# Side chains at the interface of a minibinder and riboflavin synthase

Our starting design was a helical minibinder of 93 residues, which lay against a helix and several neighbouring loops of bacterial riboflavin synthase. Every structure and binding outcome here was predicted by computation, and none was measured.

The target: MFTGLIETVGELVSIEKRGASGSLTVKTSLPLDEVAIGASIAINGACLTVVRKGGGAVTFDISPETIDRTGFKNLKSGSPVNMERAMRLSDRLDGHLVSGHVDCVATVIERREVAGNIVFSFRFPPQYGKYIAAKGSVAIDGISLTVNSAGPDSFSINVIPHTAAKTTLIGKRVGDEVNIETDLLCRYLERLLAGRETGGEGVTLDLLAKTGFL

The starting binder: NREERDLVELHRRMRRMVEEYDDIEELKRAFRRAARELGGPATEEFAEAMVETFDSLEVMREIFRAIKEEGYSEEEQVLILRMLAKRLRELQQ

Predicted starting complex, target first:
């Protein structure tokens, strides 16, 4: 489990496929003496297991299927990647809860500067639309962000320059792909609303709190 | 570490208690008592977050059951419950 608060941006060294297996190596400033073999690290929001470390780099196992289903298929040596170590049970709960299981890939369809911020818009597979609503949370390449506006197959975010500069978002352009994880707590809210009509709106924590369902 | 083990133990007790108790106010008192017995600020914060957020025994039973059915580890279930309580309390204000 992760918070969606990026610790550092690493540098992809390599992605290698070998039949039914693959490996991903990232150069990082994370303190490797604190990183155990077998630990989980989110790389662009995908939970990967550490299998080797040394020389300022960490290597992970990654399946060829995961590479092909995610934005990893488009990365090359030198590509920046967002990194976050798994939460400890006693850690403060900032951001939102990120499982590290990528739901889909979205494409940047707009990037523009507005009043000192950066607005991004994304196109995504419409079956995920019920989990993406204005004022809700979404993880984009592992980054916890608030949805600004949402349509049936698109959504926007409004990012302050500091957040963009501390993550891979600063380098994202129209046509680039990103990993998406929808808010996992929305799935529990949908279950609690089982059999209830929401009037075509997405299921949110706000809706449940206001209906007095809790 | 001990704090993490105590959080997992508190979670195990809470999961049993939601099925054993028939009164929400007795359940809330039992949650607080279990956290005091285990000790430490993290267990007390976890119990208080659950007690202050949820006021329905049926809702608590459904949440604990749903999280267990998803196949998360016990540690992950603790994190899910803590974040859910936090997010819902923020919305209730």

Binder helix 4 ran along the target helix carrying Y188, R191 and L192. Binder helix 5 covered a largely hydrophobic surface that included target M1, L89, L93, L97 and L185, and helix 1 reached target L89 and S90. Each round made one substitution in the best design so far, which we will call the baseline.

## Round 1: E70D

With E70D applied to helix 4, predicted binding went up. The glutamate had simply rested against target Y188. Aspartate, one methylene shorter, kept that contact while adding a hydrogen bond to the tyrosine and a salt bridge to target R191. The charge was unchanged, so the gain probably came from where the carboxylate sat. E70D entered the baseline.

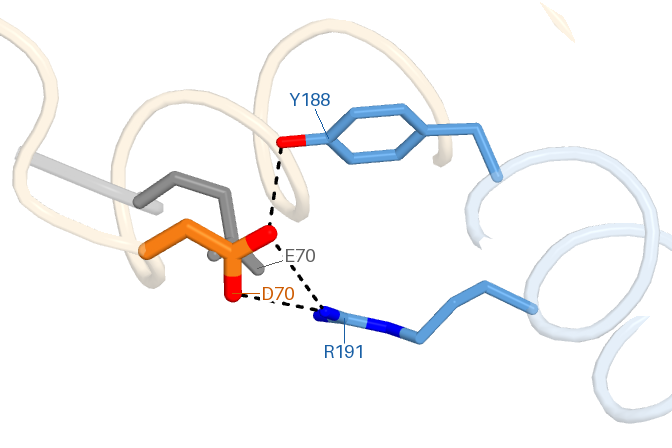
E70D beside target Y188 and R191, with the old side chain in gray, the new one in orange and target residues in blue. Each close-up shows one of several predicted models, with close polar atoms joined by dashes; only those that persist from model to model count as bonds in the text.

## Round 2: E4S

After E4S in helix 1, the modelled interface was plausibly as stable as before. Serine still touched target L89 but lost the glutamate's hydrogen bond to its backbone. Elsewhere, binder Q92 gained one to the backbone of target L214. Either the lost bond mattered little or the exchange balanced out. The baseline kept E4.

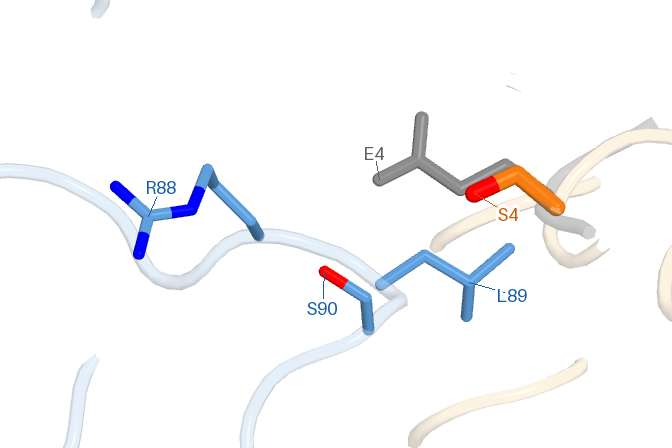
E4S beside target R88, L89 and S90.

## Round 3: I63Y

With I63Y in helix 4, the binder was predicted to bind worse. Isoleucine had packed against target L192, which the tyrosine only grazed. Binder A66 and D70 also lost their packing on target Y188, although binder E4 gained bonds to target S90. The larger ring presumably fitted poorly between the helices and disturbed its neighbours. I63 stayed.

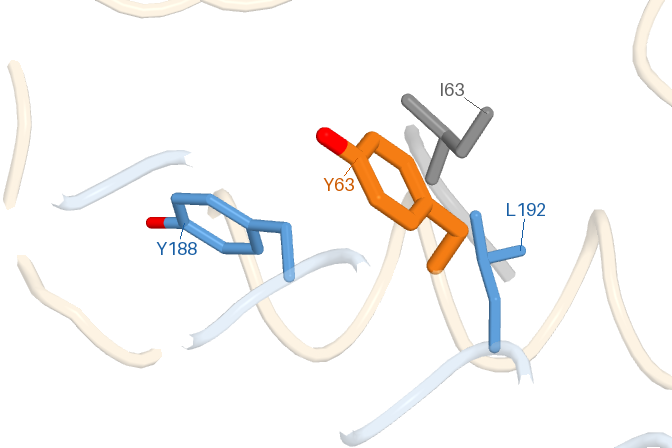
I63Y with target Y188 and L192.

## Round 4: E69D

E69D, also in helix 4, made the binder bind about the same in the prediction. The glutamate had formed a salt bridge with target R191, whereas the shorter aspartate found no lasting partner. Exposed salt bridges often contribute little because water competes for both charges, and that may have been the case here. The baseline was unchanged.

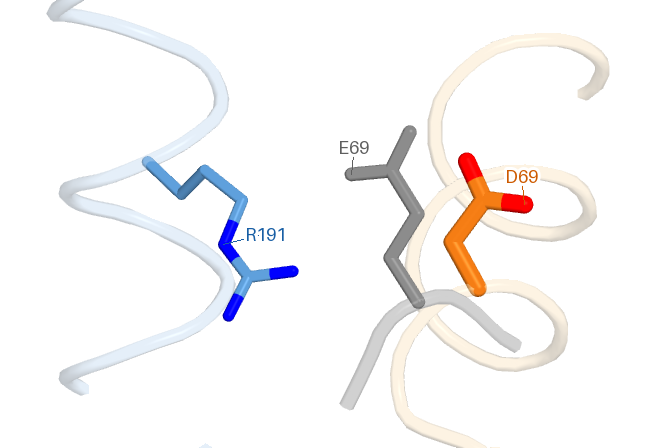
E69D near target R191.

## Round 5: A66W

The A66W substitution seemed to hurt predicted binding badly. This helix 4 alanine had sat against target Y188. With tryptophan there, the binder could not be placed reliably on the target, so we have no new contacts to read. The likely explanation is that a space suited to a methyl group could not take an indole ring. A66 was retained.

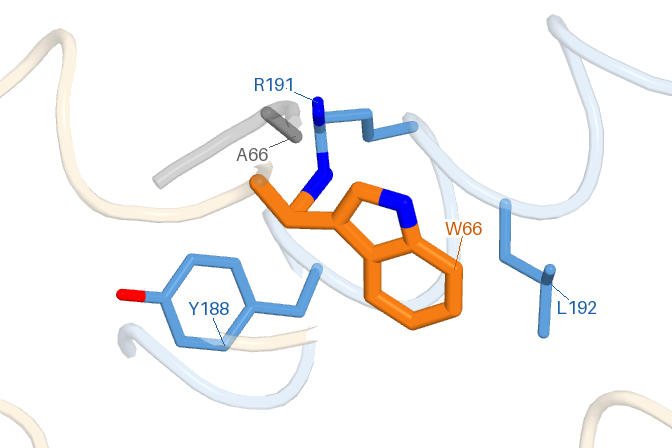
A66W with target Y188, R191 and L192.

## Round 6: L84K

Set against the baseline, the computed affinity of the L84K variant came out far behind. From helix 5, the leucine had packed against target L185 and Y188, while the lysine variant gave no trustworthy bound arrangement. Burying a charge among hydrophobic groups is costly, which probably accounts for the loss. The leucine stayed.

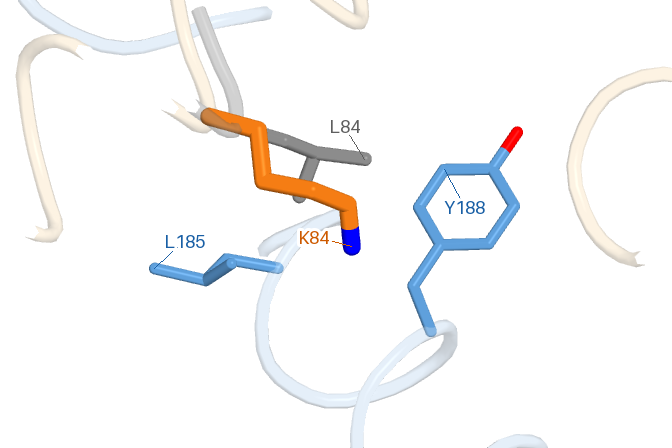
L84K with target L185 and Y188.

## Round 7: I67R

When I67R was applied to helix 4, predicted binding went down. Isoleucine had leaned on target Y188, but arginine held no stable contact, and binder D70 lost both its hydrogen bond and its packing with that tyrosine. New contacts, including a salt bridge from binder E58 to target R196, apparently could not make up for this. The substitution was dropped.

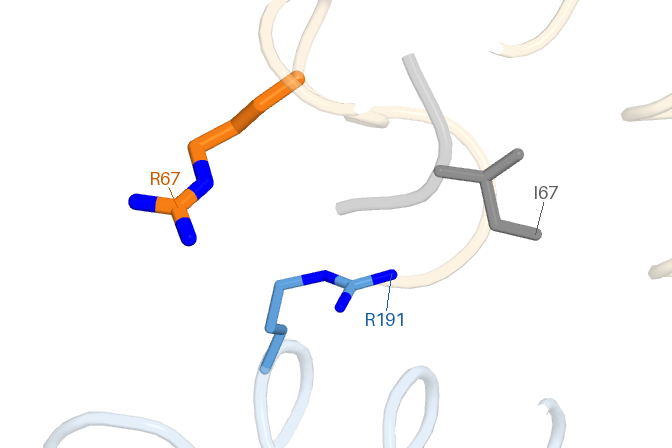
I67R near target R191, with the old binder laid onto the new pose.

## Round 8: R87Q

The predicted interface after R87Q, in helix 5, was about as stable as before. Glutamine preserved the arginine's packing against target L185 and gave up its salt bridge to target D183. That suggests the charge pair added little, however convincing it looked. The baseline kept R87.

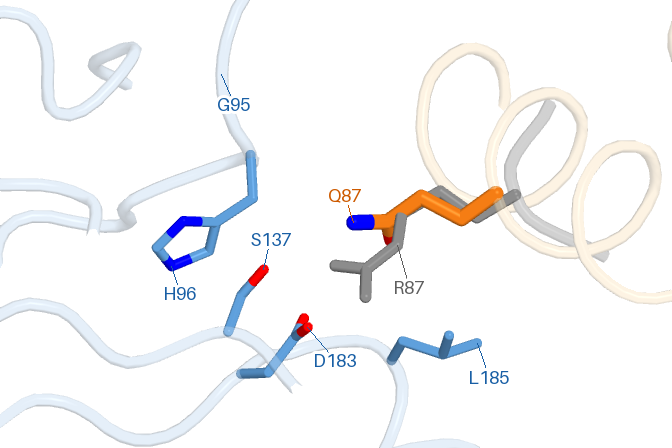
R87Q among target G95, H96, S137, D183 and L185.

## Round 9: M83E

With M83E in helix 5, the binder was predicted to bind better. Both side chains packed against target L93 and L97, so the local contacts do not explain the gain. Farther away, binder D70 acquired a salt bridge to target R187, binder E4 bonded to target S90, and binder I63 shifted from target L192 to Y188. Binder R82 and K86 lost contact with target L93. A small resettling of the whole binder may have been responsible. M83E joined E70D in the baseline.

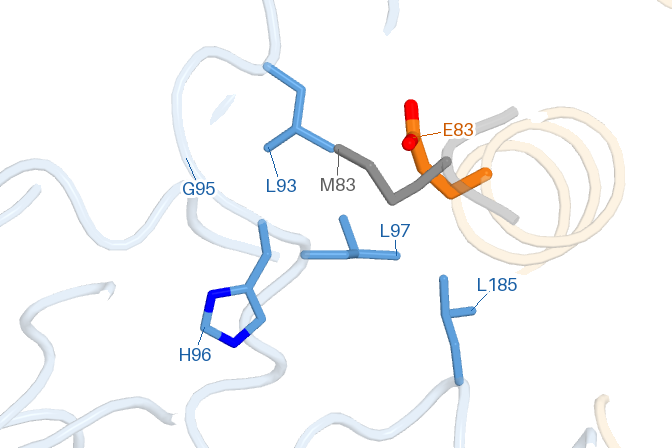
M83E among target L93, G95, H96, L97 and L185.

## Round 10: R15I

R15I left the binder's expected binding essentially unchanged. Neither arginine nor isoleucine made lasting contact with the target from this spot in helix 1. Even a swap from charged to hydrophobic can pass unnoticed when it lies outside the interface. It was not carried forward.

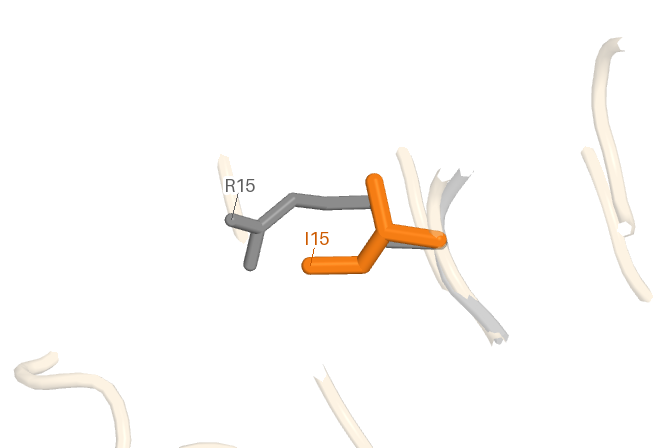
R15I, with no target residue close enough to be drawn.

## Round 11: V78I

The V78I substitution in helix 5 seemed to do next to nothing for predicted binding. Valine and isoleucine both lay against target L89, and the extra carbon found no new partner. Some contacts shifted elsewhere, including loss of the bridge from binder D70 to target R187, without a clear net effect. The baseline kept V78.

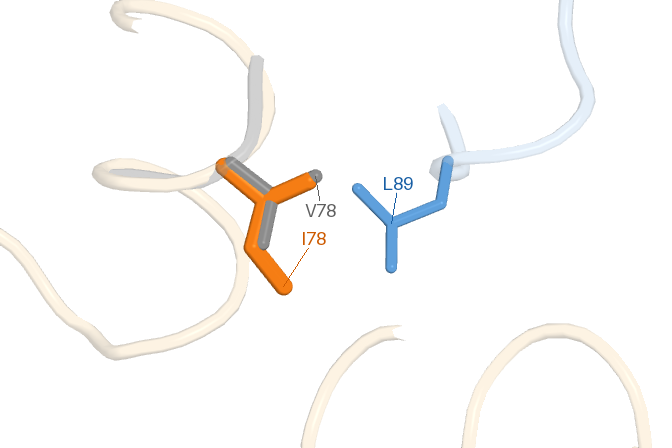
V78I beside target L89.

## Round 12: D70E

The modelled affinity of the D70E variant came out far behind the baseline. Aspartate had made a salt bridge with target R187 and a hydrogen bond with target Y188, whereas glutamate merely packed against the tyrosine. Binder Y72 also lost its hydrogen bond to target R187. This reversed round 1, now with E83 present, and again pointed to side-chain length. D70 stayed.

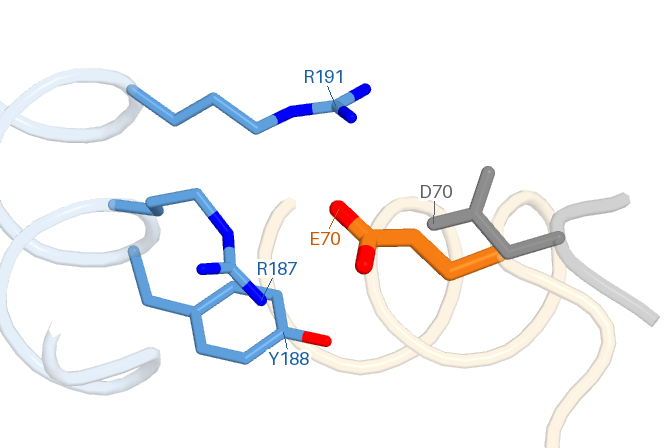
D70E with target R187, Y188 and R191.

## Round 13: D70A

With D70A applied, predicted binding fell steeply. Alanine could form neither of the aspartate's polar bonds and hardly reached target Y188. Once more, binder Y72 let go of target R187. So being short was apparently not enough, and the carboxylate itself seemed to matter. The baseline was unchanged.

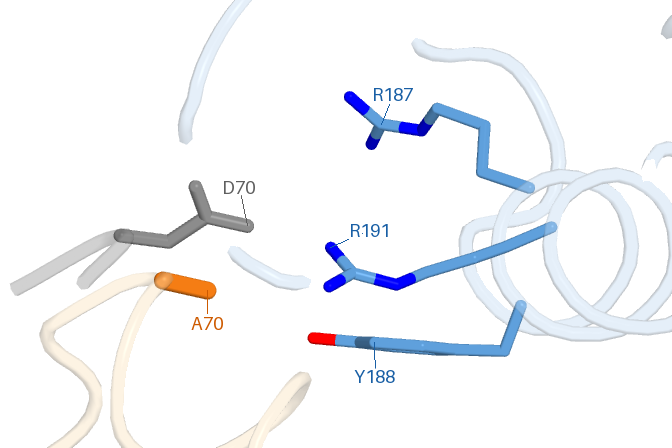
D70A with target R187, Y188 and R191.

## Round 14: D70W

After D70W, the computed interface was plausibly less stable. Tryptophan spread across target L184, R187, Y188 and R191, but the aspartate's polar bonds were gone, as was the bond from binder Y72 to target R187. The broad packing may explain why the loss was milder than with glutamate or alanine. The baseline again kept D70.

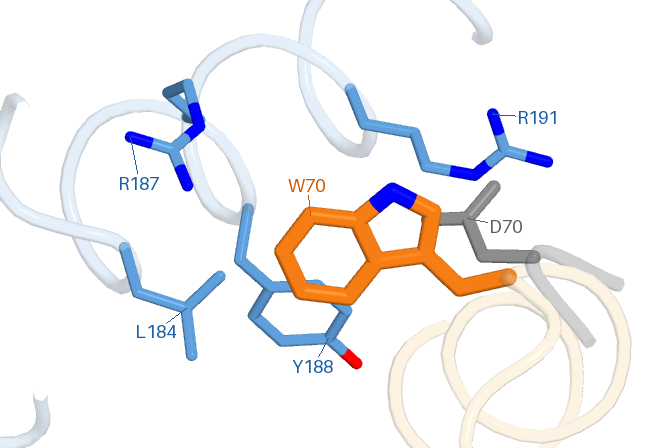
D70W with target L184, R187, Y188 and R191, the old binder laid onto the new pose.

## Round 15: L10Q

With L10Q in place, the binder was expected to bind about the same. Neither the leucine nor the polar glutamine engaged the target consistently from helix 1, so there was probably little at the interface to gain or lose. L10 remained.

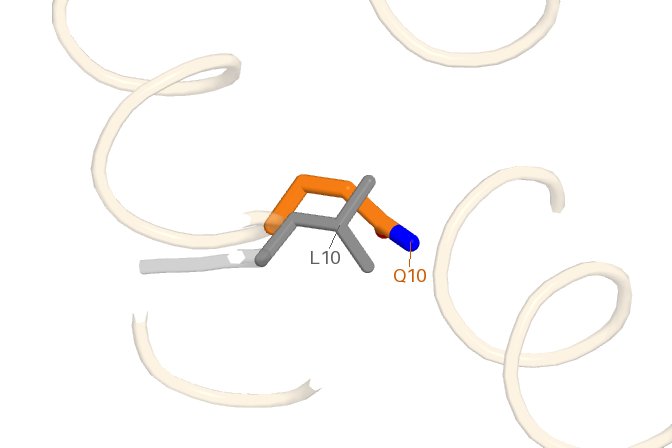
L10Q, with no target residue near enough to be shown.

## Round 16: L88Y

L88Y, in helix 5, made the binder bind better in the prediction. Leucine had touched target L189. Tyrosine reached farther along that helix, packing against target L192, L193 and R196 and hydrogen bonding to the arginine. Binder T53 and F54 also settled onto target L192, and binder D55 formed a salt bridge with target R196, while helix 4 gave up some packing. A ring with a polar tip plausibly suited a site where leucines meet a charged residue. L88Y was carried forward.

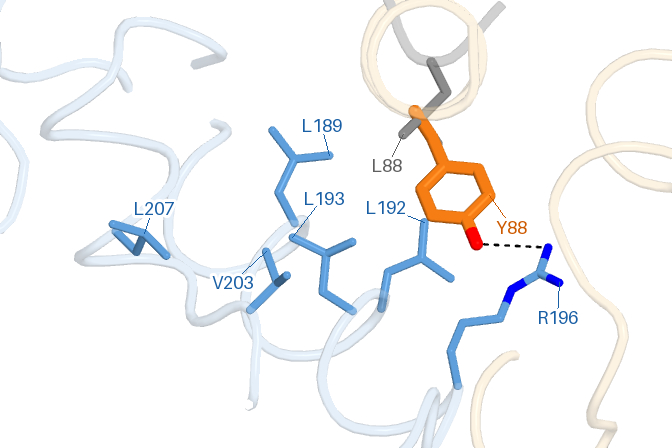
L88Y among target L189, L192, L193, R196, V203 and L207.

## Round 17: E83I

The E83I substitution appeared to hurt modelled binding severely. Glutamate had contacted target L93, L97 and L185, and isoleucine lost L97. Binder V59 also left target G195, while binder K86 gained a hydrogen bond to the backbone of target L93. These modest shifts do not fully explain so large a drop. Methionine had also trailed glutamate, so the site may prefer a polar tip despite the surrounding leucines. E83 stayed.

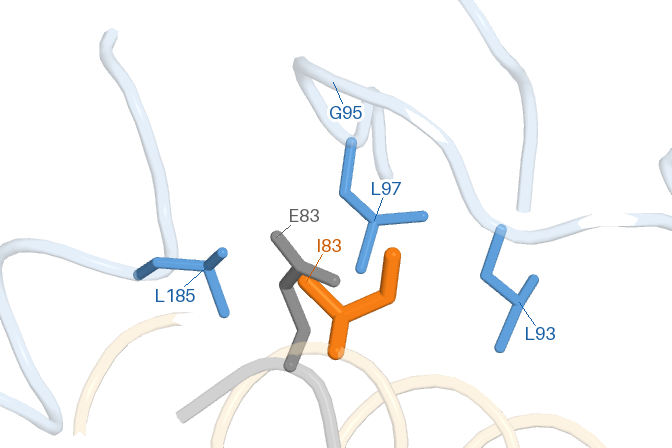
E83I among target L93, G95, L97 and L185.

## The best design

The best design of the series was E70D+M83E+L88Y. It was predicted to bind far better than the start, and its interface was modelled with confidence.

Its sequence: NREERDLVELHRRMRRMVEEYDDIEELKRAFRRAARELGGPATEEFAEAMVETFDSLEVMREIFRAIKEDGYSEEEQVLILRELAKRYRELQQ

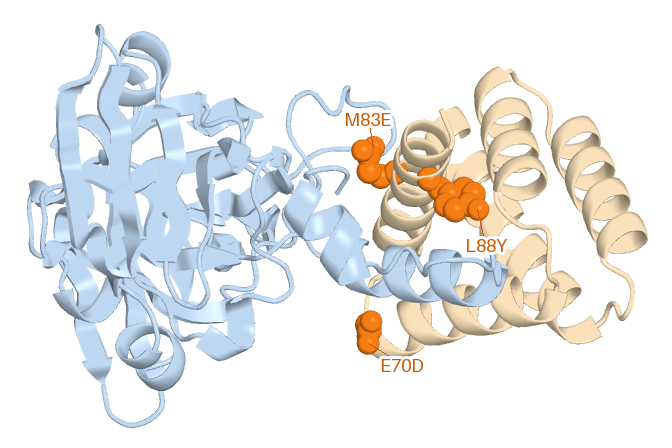
The whole final complex, with the target in pale blue, the binder in pale orange and the side chains that differ from the start as orange spheres.

## What this target wants from a binder

So what should we take away? The predictions favored a close hydrophobic fit around target Y188 and L192, supplied by a small binder residue at 66 and aliphatic ones at 63, 67 and 84. Beside that core they favored well-placed polar groups: aspartate at binder position 70, bonding to target R187 and Y188, and tyrosine at 88, reaching target L192, L193 and R196. At binder position 83 they preferred glutamate to both hydrophobic residues tried, for reasons that remained unclear.

Binder L7, V78, L79 and I80 covered the patch around target M1 and L89, though only V78 was varied. The predictions were largely indifferent to the substitutions at binder positions 4, 10, 15 and 78, and to losing the salt bridges at 69 and 87. What they argued against was aromatic bulk at 63 or 66, positive charge at 67 or 84, isoleucine at 83, and every replacement tried for the aspartate at 70.